Q: The target is a type II toxin-antitoxin system RelE/ParE family toxin: MSWGWEYEPDQASVVGGAPEAFVALVETAVAEIVRAAEALYLDGTLYEGPNPRAATAYVDDGMFVYLIVVRSERVYVLQTTHLPAH

The starting binder is an antibody Fv: VH: EVQLVQSGAEVKKPGESLKISCKGSGYSFTNSYIGWVRQMPGKGLEWMGEIYPIVSDTTYSEKFKVQVTISADKSISTAYLQWSSLKASDTAMYYCARQDFDDDTDLITGLQYWGQGTLVTVSS VL: DIVMTQTPLSLSVTPGQPASISCRSSQSLQSRDGNNLLHWYLQKPGQSPQLLIYKASNRYSGVPDRFSGSGSGTDFTLKISRVEAEDVGVYYCSQTLKAPITFGQGTKVEIK

Predicted structure:
């Protein structure tokens, strides 16, 4: 019954091999996405909106693809892409 | 054409396990919620839970949360409902149903497509 | 859980006459977008349920125009303008605003 996030299918598949600093940025960003989603859906409407669609978020040295599933109050991190600094 | 085809009727004894299936065709299986609905003999409809197969995200009615497991194998477009230990009170018709959405509201067209049902009989 | 209450639970109708079924919810079914997430199903004898009306008033594809839905918030009505023999079965309302999805008790419609 509470909002959260997780890697899909698992952490190793999504961030395996990525630097710890990058992963920390991703996890901080997704936690903020969770809080924003929780605030948006506080009025108790859990089955509203379109079927989930992937979105992209950016951090300093890369990006990640995520999916918000309102019905289960979950954000799934599906993919990360680390783009080292120039 | 969208179709949901369920596995055949089952006759089981209390304490046995069971896994019934719902195979979808004619649509993008992974981009739809698949729900399970129980209808006890002579009774109404009860929603048991659902799965979103892209991420295997499941939601259960509290009544059924510890009694059944909902799963999917998206490689064969199939959702499952399973019991680890059947009880006589599990005797019912079980439907799978798929939610589609129209262009206006993706999650609210109701249960558009229904399987033919799987009759499960559990008797001692 | 959102409780759905249907009235009547049984209805005998002379062919060609109108029928009306009421559905009340324990909470408003109106979503943030203003849609009422209330749906009507018919289960004909020996068959799976089939969708008739979605979002309170929208007729699903292939459903005859003698079926209409109305209402908002907590009070909803399904009307059949002229009942035909093929309309026999059990009618259910259901909400999809919140988990668990819940159904009314059903209204059995028979031809007299």
């Amino acid at each position: 019954m509470s909002w959260g996030w997780e890697y899909e299918p698992d952490q190793a598949s999504v961030v395996g091999g990525a630097p710890e600093a990058f992963v920390a940025l991703v996890e901080t960003a997704v936690a903020e996405i969770v809080r924003a989603a929780e605030a948006l859906y506080l009025d108790g409407t859990l089955y509203e909106g379109p079927n989930p669609r992937a979105a992209t978020a950016y951090v300093d040295d890369g990006m990640f693809v995520y999916l918000i599933v309102v019905r289960s109050e979950r954000v799934y991190v599906l993919q990360t892409t680390h783009l080292p600094a120039h | 054409e969208v179709q949901l085809v369920q596995s055949g009727a089952e006759v089981k004894k209390p304490g046995e396990s069971l896994k019934i299936s719902c195979k979808g065709s004619g649509y993008s299986f992974t981009n739809s919620y698949i729900g399970w609905v129980r209808q006890m003999p002579g009774k109404g409809l009860e929603w048991m839970g659902e799965i979103y197969p892209i991420v295997s995200d499941t939601t259960y009615s509290e009544k059924f949360k510890v009694q059944v497991t909902i799963s999917a194998d998206k490689s064969i477009s199939t959702a499952y409902l399973q019991w680890s230990s059947l009880k006589a009170s599990d005797t019912a018709m079980y439907y799978c149903a798929r939610q589609d959405f129209d262009d206006d509201t993706d999650l609210i067209t109701g249960l558009q497509y229904w399987g033919q049902g799987t009759l499960v009989t559990v008797s001692s | 859980d959102i409780v759905m209450t249907q009235t009547p639970l049984s209805l005998s109708v002379t062919p060609g006459q109108p029928a009306s079924i009421s559905c009340r919810s324990s909470q408003s079914l109106q979503s943030r977008d203003g849609n009422n997430l209330l749906h009507w199903y018919l289960q004909k004898p020996g068959q799976s349920p089939q969708l008739l009306i979605y979002k309170a008033s929208n007729r699903y594809s292939g459903v005859p125009d003698r079926f209409s839905g109305s209402g908002s918030g907590t009070d909803f009505t399904l009307k059949i303008s002229r009942v035909e023999a093929e309309d026999v079965g059990v009618y259910y309302c259901s909400q999809t605003l919140k988990a668990p999805i819940t159904f009314g008790q059903g209204t059995k419609v028979e031809i007299k």

Where do they meet?

A: Numbering each chain sequentially, the site centers on target Tyr47 and Arg71, both in helices. Heavy-chain Glu50 hydrogen-bonds to the tyrosine and forms a salt bridge with the arginine. Other heavy-chain residues cover the target loop from Gly49 to Pro52 and strand residues Leu67 and Tyr76, while the light chain lies along target Leu40 to Glu48. All structures and outcomes here are computational predictions, not measurements.

Q: Does the heavy-chain E50D/F101Y variant still hold onto the target as well as before?

A: Yes, about as well in the prediction, so the starting design stays. The shorter heavy-chain Asp50 keeps the bonds to target Tyr47 and Arg71 but stops packing against Tyr47. Heavy-chain Tyr101 packs against target Tyr47 and Asn51, where phenylalanine only grazes Asn51. Heavy-chain Asp57 loses its hold on target Tyr76, so gains and losses may cancel.

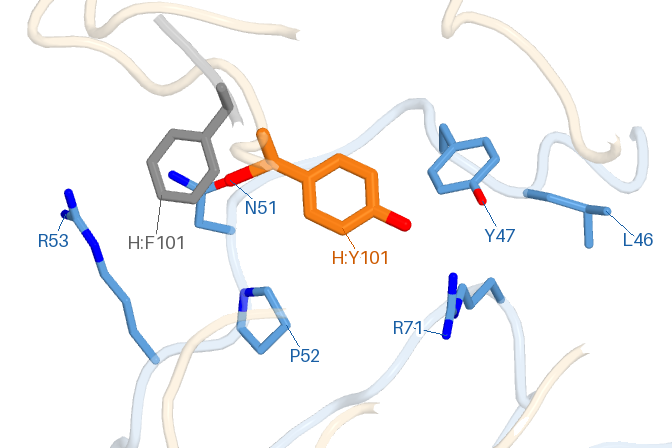
Heavy-chain F101Y near target Tyr47 and Asn51, with the old side chain gray, the new one orange and target residues blue. Here and below, any dashes link polar atoms that lie close in one sampled model; the text counts only contacts that most of the models share.

Q: I only have budget for variants that improve binding. Does heavy-chain Y52R/T59V qualify?

A: It doesn't; predicted binding goes down. In CDR-H2, the original Tyr52 rests against target Pro52, and Thr59 skims target Arg71 and Ser72. The variant cannot be placed reliably. Aromatic rings pack well on proline, so losing one may hurt, but neither substitution is isolated.

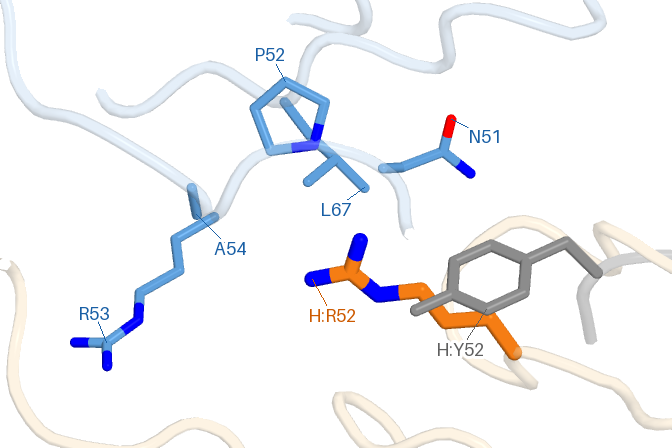
Heavy-chain Y52R beside target Asn51, Pro52 and Leu67.

Q: Sort heavy-chain Q99V into one of three bins: stronger binder, weaker binder, or no change.

A: No change is predicted. Gln99 in CDR-H3 hydrogen-bonds to target Arg71, whereas valine finds no lasting partner. That bond may be worth little, or new packing of heavy-chain Phe101 against target Tyr47 may compensate.

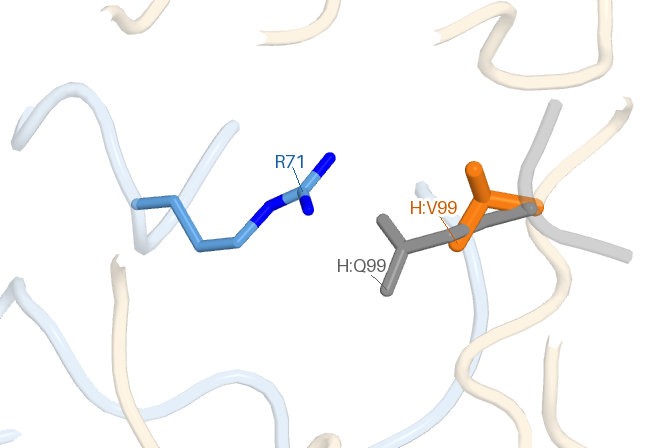
Heavy-chain Q99V with target Arg71.

Q: True or false: with light-chain D33N/K98R, the antibody no longer binds as well as the best design so far.

A: False; it is expected to bind about as well. Asn33 in CDR-L1 removes a negative charge beside target Glu48 and hydrogen-bonds to it. In CDR-L3, Arg98 trades lysine's packing on target Gly44 for a hydrogen bond to the backbone of target Asp43. The chemistry looks sensible, yet the pair brings no net benefit.

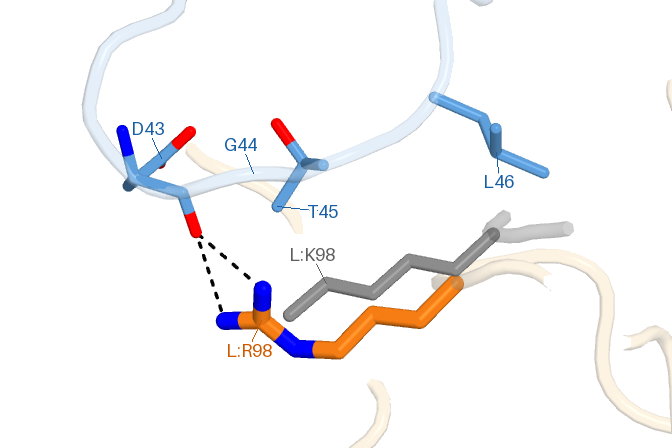
Light-chain K98R near target Asp43 and Gly44.

Q: Quick sanity check on light-chain S31K: gain, loss, or wash?

A: A predicted wash. Ser31 in CDR-L1 only brushes target Thr45 and Glu48. Lysine packs against Glu48, but neighboring light-chain Arg32 loses its packing on target Tyr41, which may offset that.

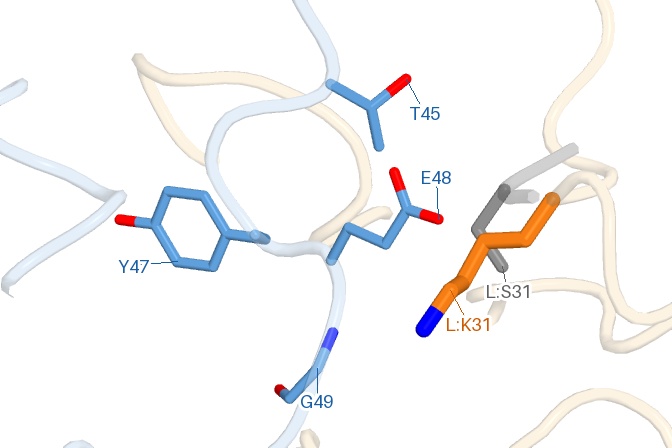
Light-chain S31K near target Thr45 and Glu48.

Q: Does heavy-chain F101P/L107I hold on as well as before?

A: Yes, the modelled hold is about the same. In CDR-H3, Pro101 grazes target Asn51 as phenylalanine does, and Ile107 keeps leucine's contact with target Gly49 but not Pro50. Heavy-chain Asp104 gains a salt bridge to target Arg53, while light-chain Arg32 loses its bridge to target Asp43, apparently an even trade.

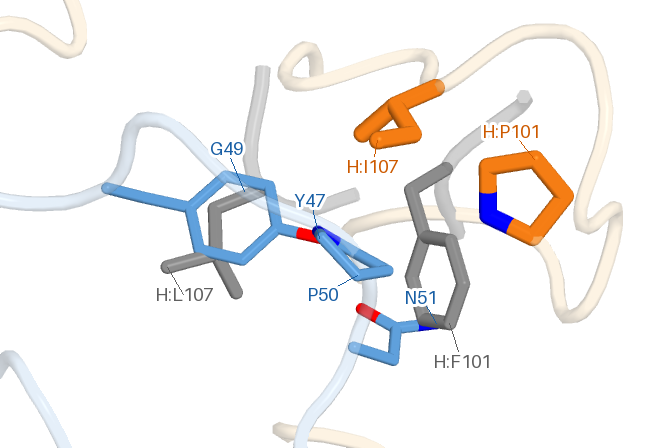
Heavy-chain F101P/L107I near target Gly49, Pro50 and Asn51, with the old binder laid onto the new pose.

Q: Does heavy-chain E50W/Y52F earn a place in my budget?

A: It doesn't; computed binding falls, and no dependable pose emerges. Tryptophan cannot reproduce heavy-chain Glu50's salt bridge to target Arg71, and its bulk may crowd target Tyr47. Phenylalanine retains the ring that heavy-chain Tyr52 sets against target Pro52, so E50W is the likelier cause, though that is an inference.

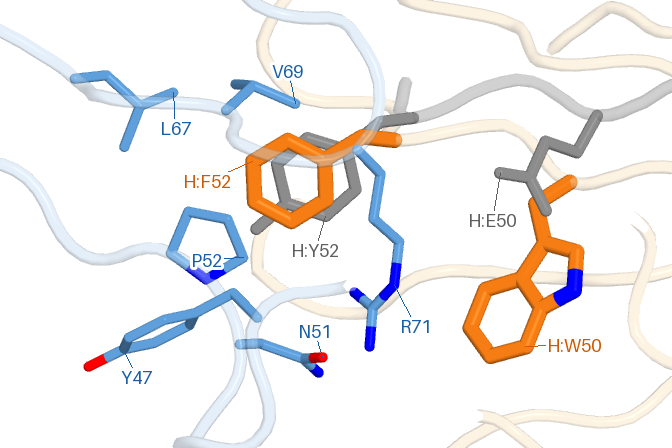
Heavy-chain E50W/Y52F with target Tyr47, Pro52 and Arg71.

Q: Which bin for heavy-chain D106Y: stronger, weaker, or no change?

A: Weaker, by prediction. Asp106 in CDR-H3 has no persistent contact with the target, and the tyrosine variant's placement is uncertain, so the contacts don't explain the drop.

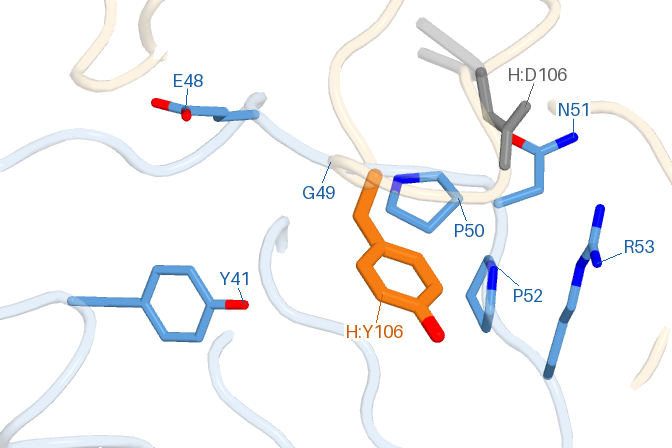
Heavy-chain D106Y near target Pro50 and Asn51, with the variant laid onto the earlier design's pose.

Q: True or false: heavy-chain I108S binds less well than the best design so far.

A: False; it is predicted to bind better, and I108S is carried forward. Ile108 in CDR-H3 makes no consistent contact, and serine only skims target Arg71. Around it, however, heavy-chain Gln99 gains a hydrogen bond to target Tyr47, heavy-chain Phe101 packs against Arg71, and light-chain Arg32 hydrogen-bonds to target Thr45. The smaller side chain may let its neighbors settle onto the site.

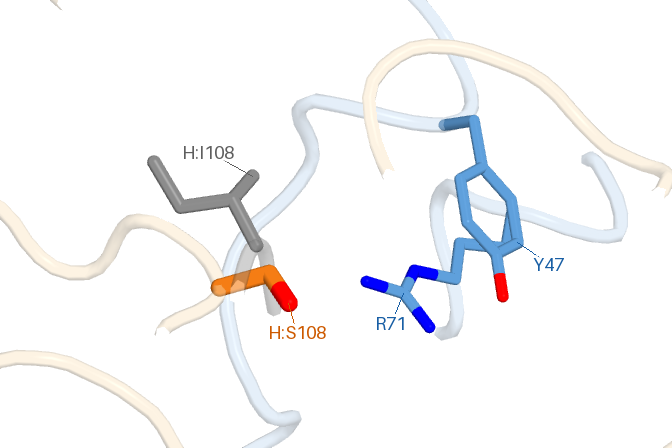
Heavy-chain I108S with target Tyr47 and Arg71.

Q: On that background, is light-chain S31H a gain, loss, or wash?

A: A predicted loss. Histidine packs against target Glu48, which serine hardly reaches, but light-chain Arg32 loses its hydrogen bond to the backbone of target Leu40. Heavy-chain contacts with target Pro50 and Asn51 also go, so the local gain may cost more elsewhere.

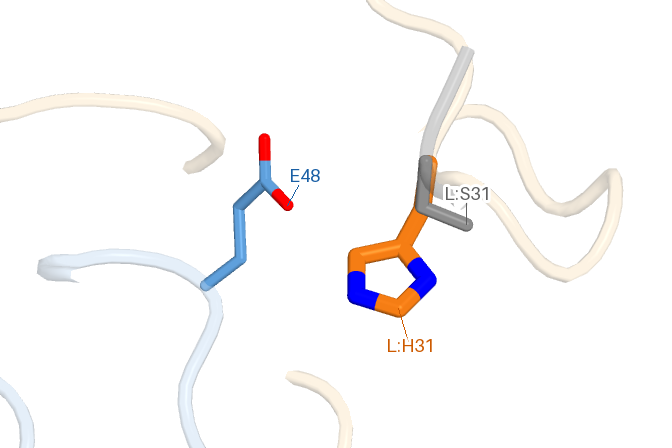
Light-chain S31H beside target Glu48.

Q: Does the heavy-chain Q99E variant still hold onto the target as well?

A: Yes, and even better in the prediction, so Q99E joins I108S in the best design so far. Glutamine's hydrogen bonds to target Tyr47 and Arg71 give way to a salt bridge with Arg71, and heavy-chain Tyr52 gains a hydrogen bond to target Asn51. Glutamate has nearly the same shape as glutamine, which suggests that its negative charge is what suits this spot beside the arginine.

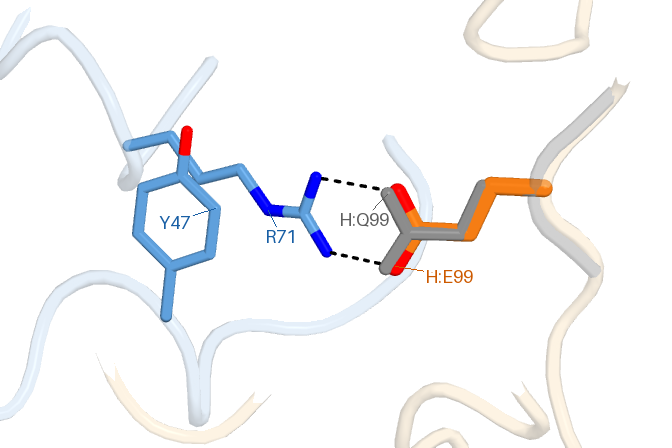
Heavy-chain Q99E with target Tyr47 and Arg71.

Q: If I pay only for improvements, does light-chain T96I qualify?

A: It doesn't; modelled binding goes down. Threonine and isoleucine alike make only glancing contact with target Tyr47 from CDR-L3. Heavy-chain Asp106 even gains a backbone hydrogen bond with target Asn51, so the contacts leave this result unexplained.

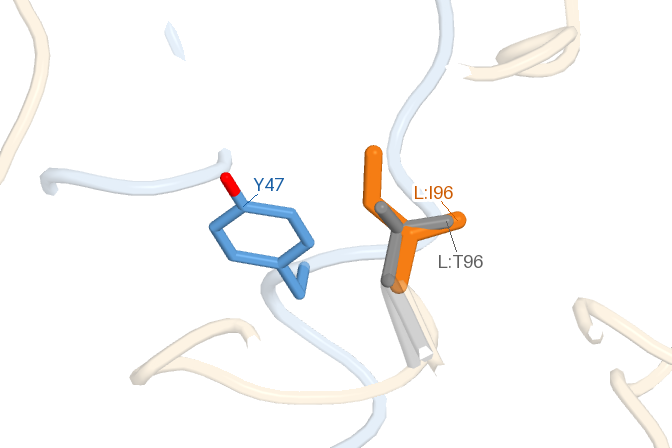
Light-chain T96I near target Tyr47.

Q: Sort light-chain S31R: stronger binder, weaker binder, or no change?

A: A far weaker binder, as predicted. Serine packs against target Glu48 in this background. Arginine forms a salt bridge with it, while heavy-chain Tyr52 loses its bond to target Asn51. That hardly explains so large a drop, particularly as lysine is tolerated in the starting design. A new salt bridge is no guarantee of improvement.

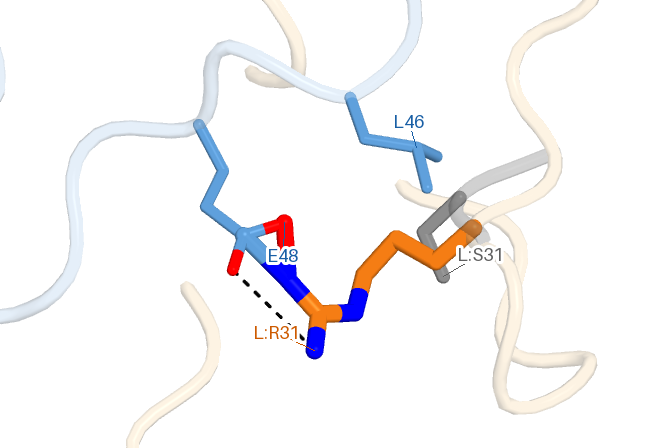
Light-chain S31R with target Leu46 and Glu48.

Q: True or false: heavy-chain Y52F with light-chain S31Y falls short of the best design so far.

A: True, it is expected to bind less well. Heavy-chain Phe52 still packs against target Pro52 and Leu67 but, lacking the hydroxyl, loses the hydrogen bonds to target Asn51 and the Pro52 backbone. Light-chain Tyr31 gives up serine's contact with target Glu48. Either loss could be responsible.

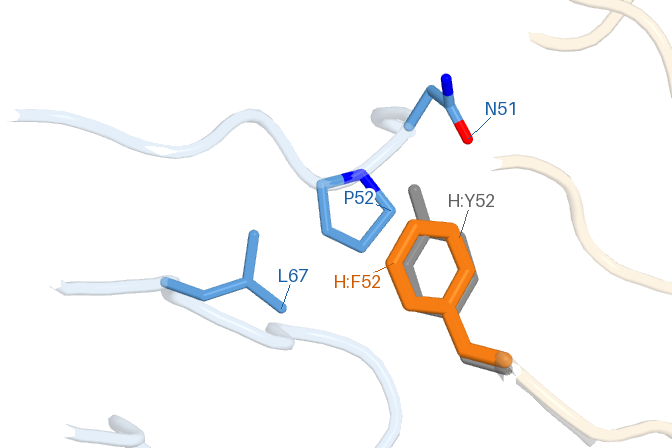
Heavy-chain Y52F with target Asn51, Pro52 and Leu67.

Q: Quick check on light-chain R32E: gain, loss, or wash?

A: A computed loss. Arg32 in CDR-L1 lies against target Tyr41 and hydrogen-bonds to target Thr45 and the Leu40 backbone. Glutamate contacts target Leu46 and Tyr47 instead. It probably lacks the reach and hydrogen-bond donors needed here, and its charge may sit poorly near target Asp43 and Glu48.

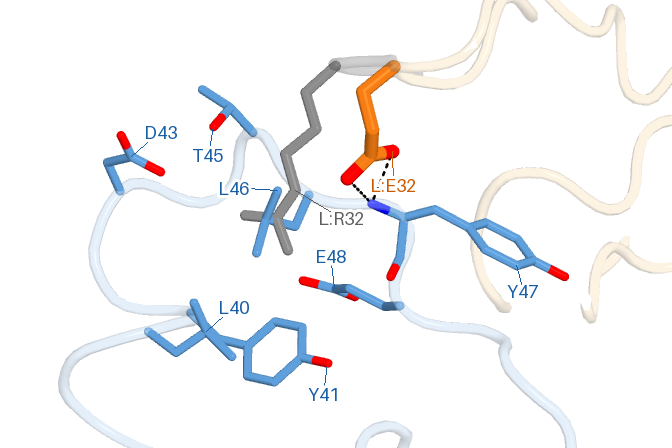
Light-chain R32E among target Leu40, Tyr41, Leu46 and Tyr47.

Q: Does heavy-chain E99P with light-chain I101Q hold on as well as before?

A: No, its predicted hold is far weaker. Heavy-chain Pro99 loses the salt bridge to target Arg71, and light-chain Gln101 brushes target Leu46 and Arg71 where isoleucine brushes Tyr47. The pose shifts, bringing new contacts with target Glu48 and Gly49. The missing charge is a plausible cause, but proline's rigidity or the light-chain substitution could contribute.

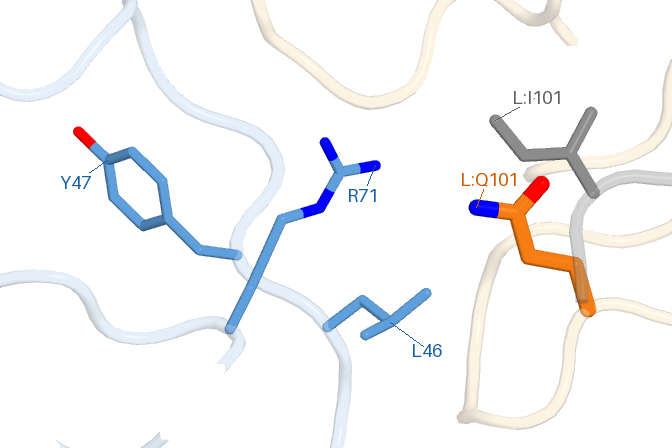
Light-chain I101Q near target Leu46, Tyr47 and Arg71.

Q: Does heavy-chain E99A qualify for my budget?

A: It doesn't; predicted binding drops sharply. Alanine cannot pair with target Arg71, and heavy-chain Tyr52 loses its bond to target Asn51. As a lone substitution, it points more directly to the value of the Glu99 salt bridge. The neutral Q99V result is compatible, since that variant has no such bridge to lose.

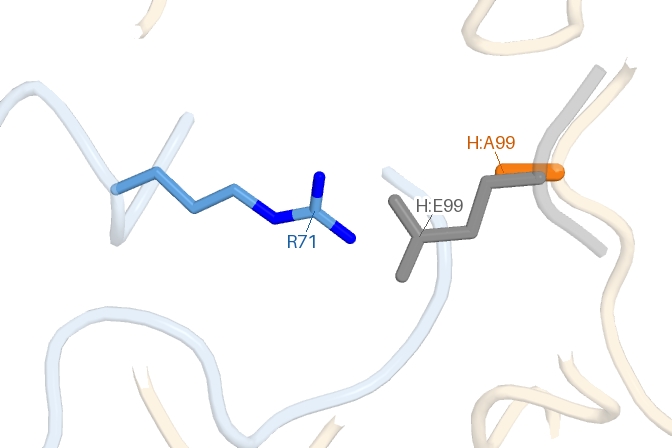
Heavy-chain E99A with target Arg71.

Q: Which bin takes heavy-chain I54L with light-chain D33N: stronger, weaker, or no change?

A: Stronger, by prediction, and both are kept. In CDR-H2, Ile54 only grazes target Glu8 and Leu67, whereas leucine, branching farther from the backbone, packs against Leu67. Light-chain position 33 has no stable contact as either residue. Better hydrophobic fit is a plausible reason, though neither substitution can take sole credit. Heavy-chain Tyr52 loses its bond to target Asn51 here too, so that bond appears dispensable.

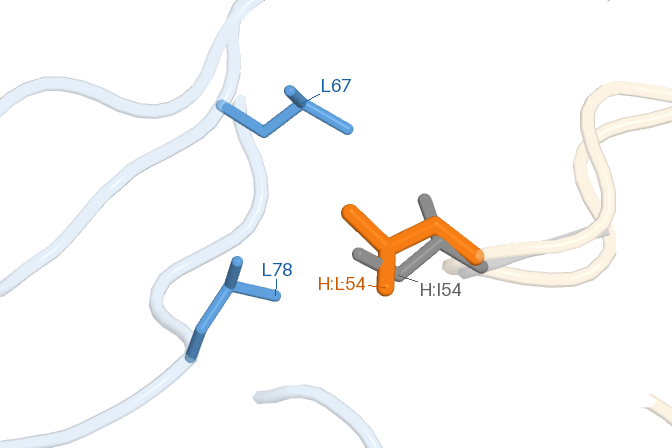
Heavy-chain I54L with target Leu67 and Leu78.

Q: Which design is best overall?

A: The one with heavy-chain I54L/Q99E/I108S and light-chain D33N. It is predicted to bind far better than the start, with a confidently modelled interface: VH: EVQLVQSGAEVKKPGESLKISCKGSGYSFTNSYIGWVRQMPGKGLEWMGEIYPLVSDTTYSEKFKVQVTISADKSISTAYLQWSSLKASDTAMYYCAREDFDDDTDLSTGLQYWGQGTLVTVSS VL: DIVMTQTPLSLSVTPGQPASISCRSSQSLQSRNGNNLLHWYLQKPGQSPQLLIYKASNRYSGVPDRFSGSGSGTDFTLKISRVEAEDVGVYYCSQTLKAPITFGQGTKVEIK

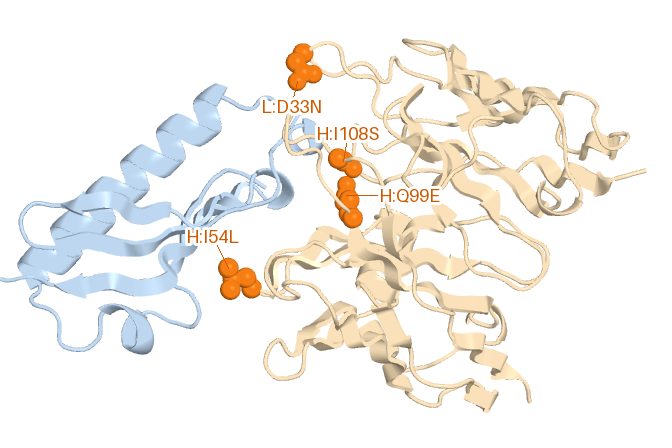
The whole final complex, with the target pale blue, the binder pale orange and side chains that differ from the start as orange spheres.

Q: So what does this target want from a binder?

A: The predictions favor acidic side chains at heavy-chain positions 50 and 99, both paired with target Arg71, and a small serine at heavy-chain 108. They favor heavy-chain Tyr33 and Tyr52 against target Pro52, hydrophobic heavy-chain Leu54 and Val55 against target Leu67, and heavy-chain Asp57 bonded to target Ser72 and Tyr76. On the light chain, they favor Arg32 reaching target Leu40, Tyr41 and Glu48, and Ser31, where no larger replacement tried helps.

They disfavor removing the charge of heavy-chain Glu99, reversing that of light-chain Arg32, and every tried combination that replaces heavy-chain Tyr52. Heavy-chain D106Y and light-chain T96I also fare worse, so a position with little target contact is not necessarily free to change.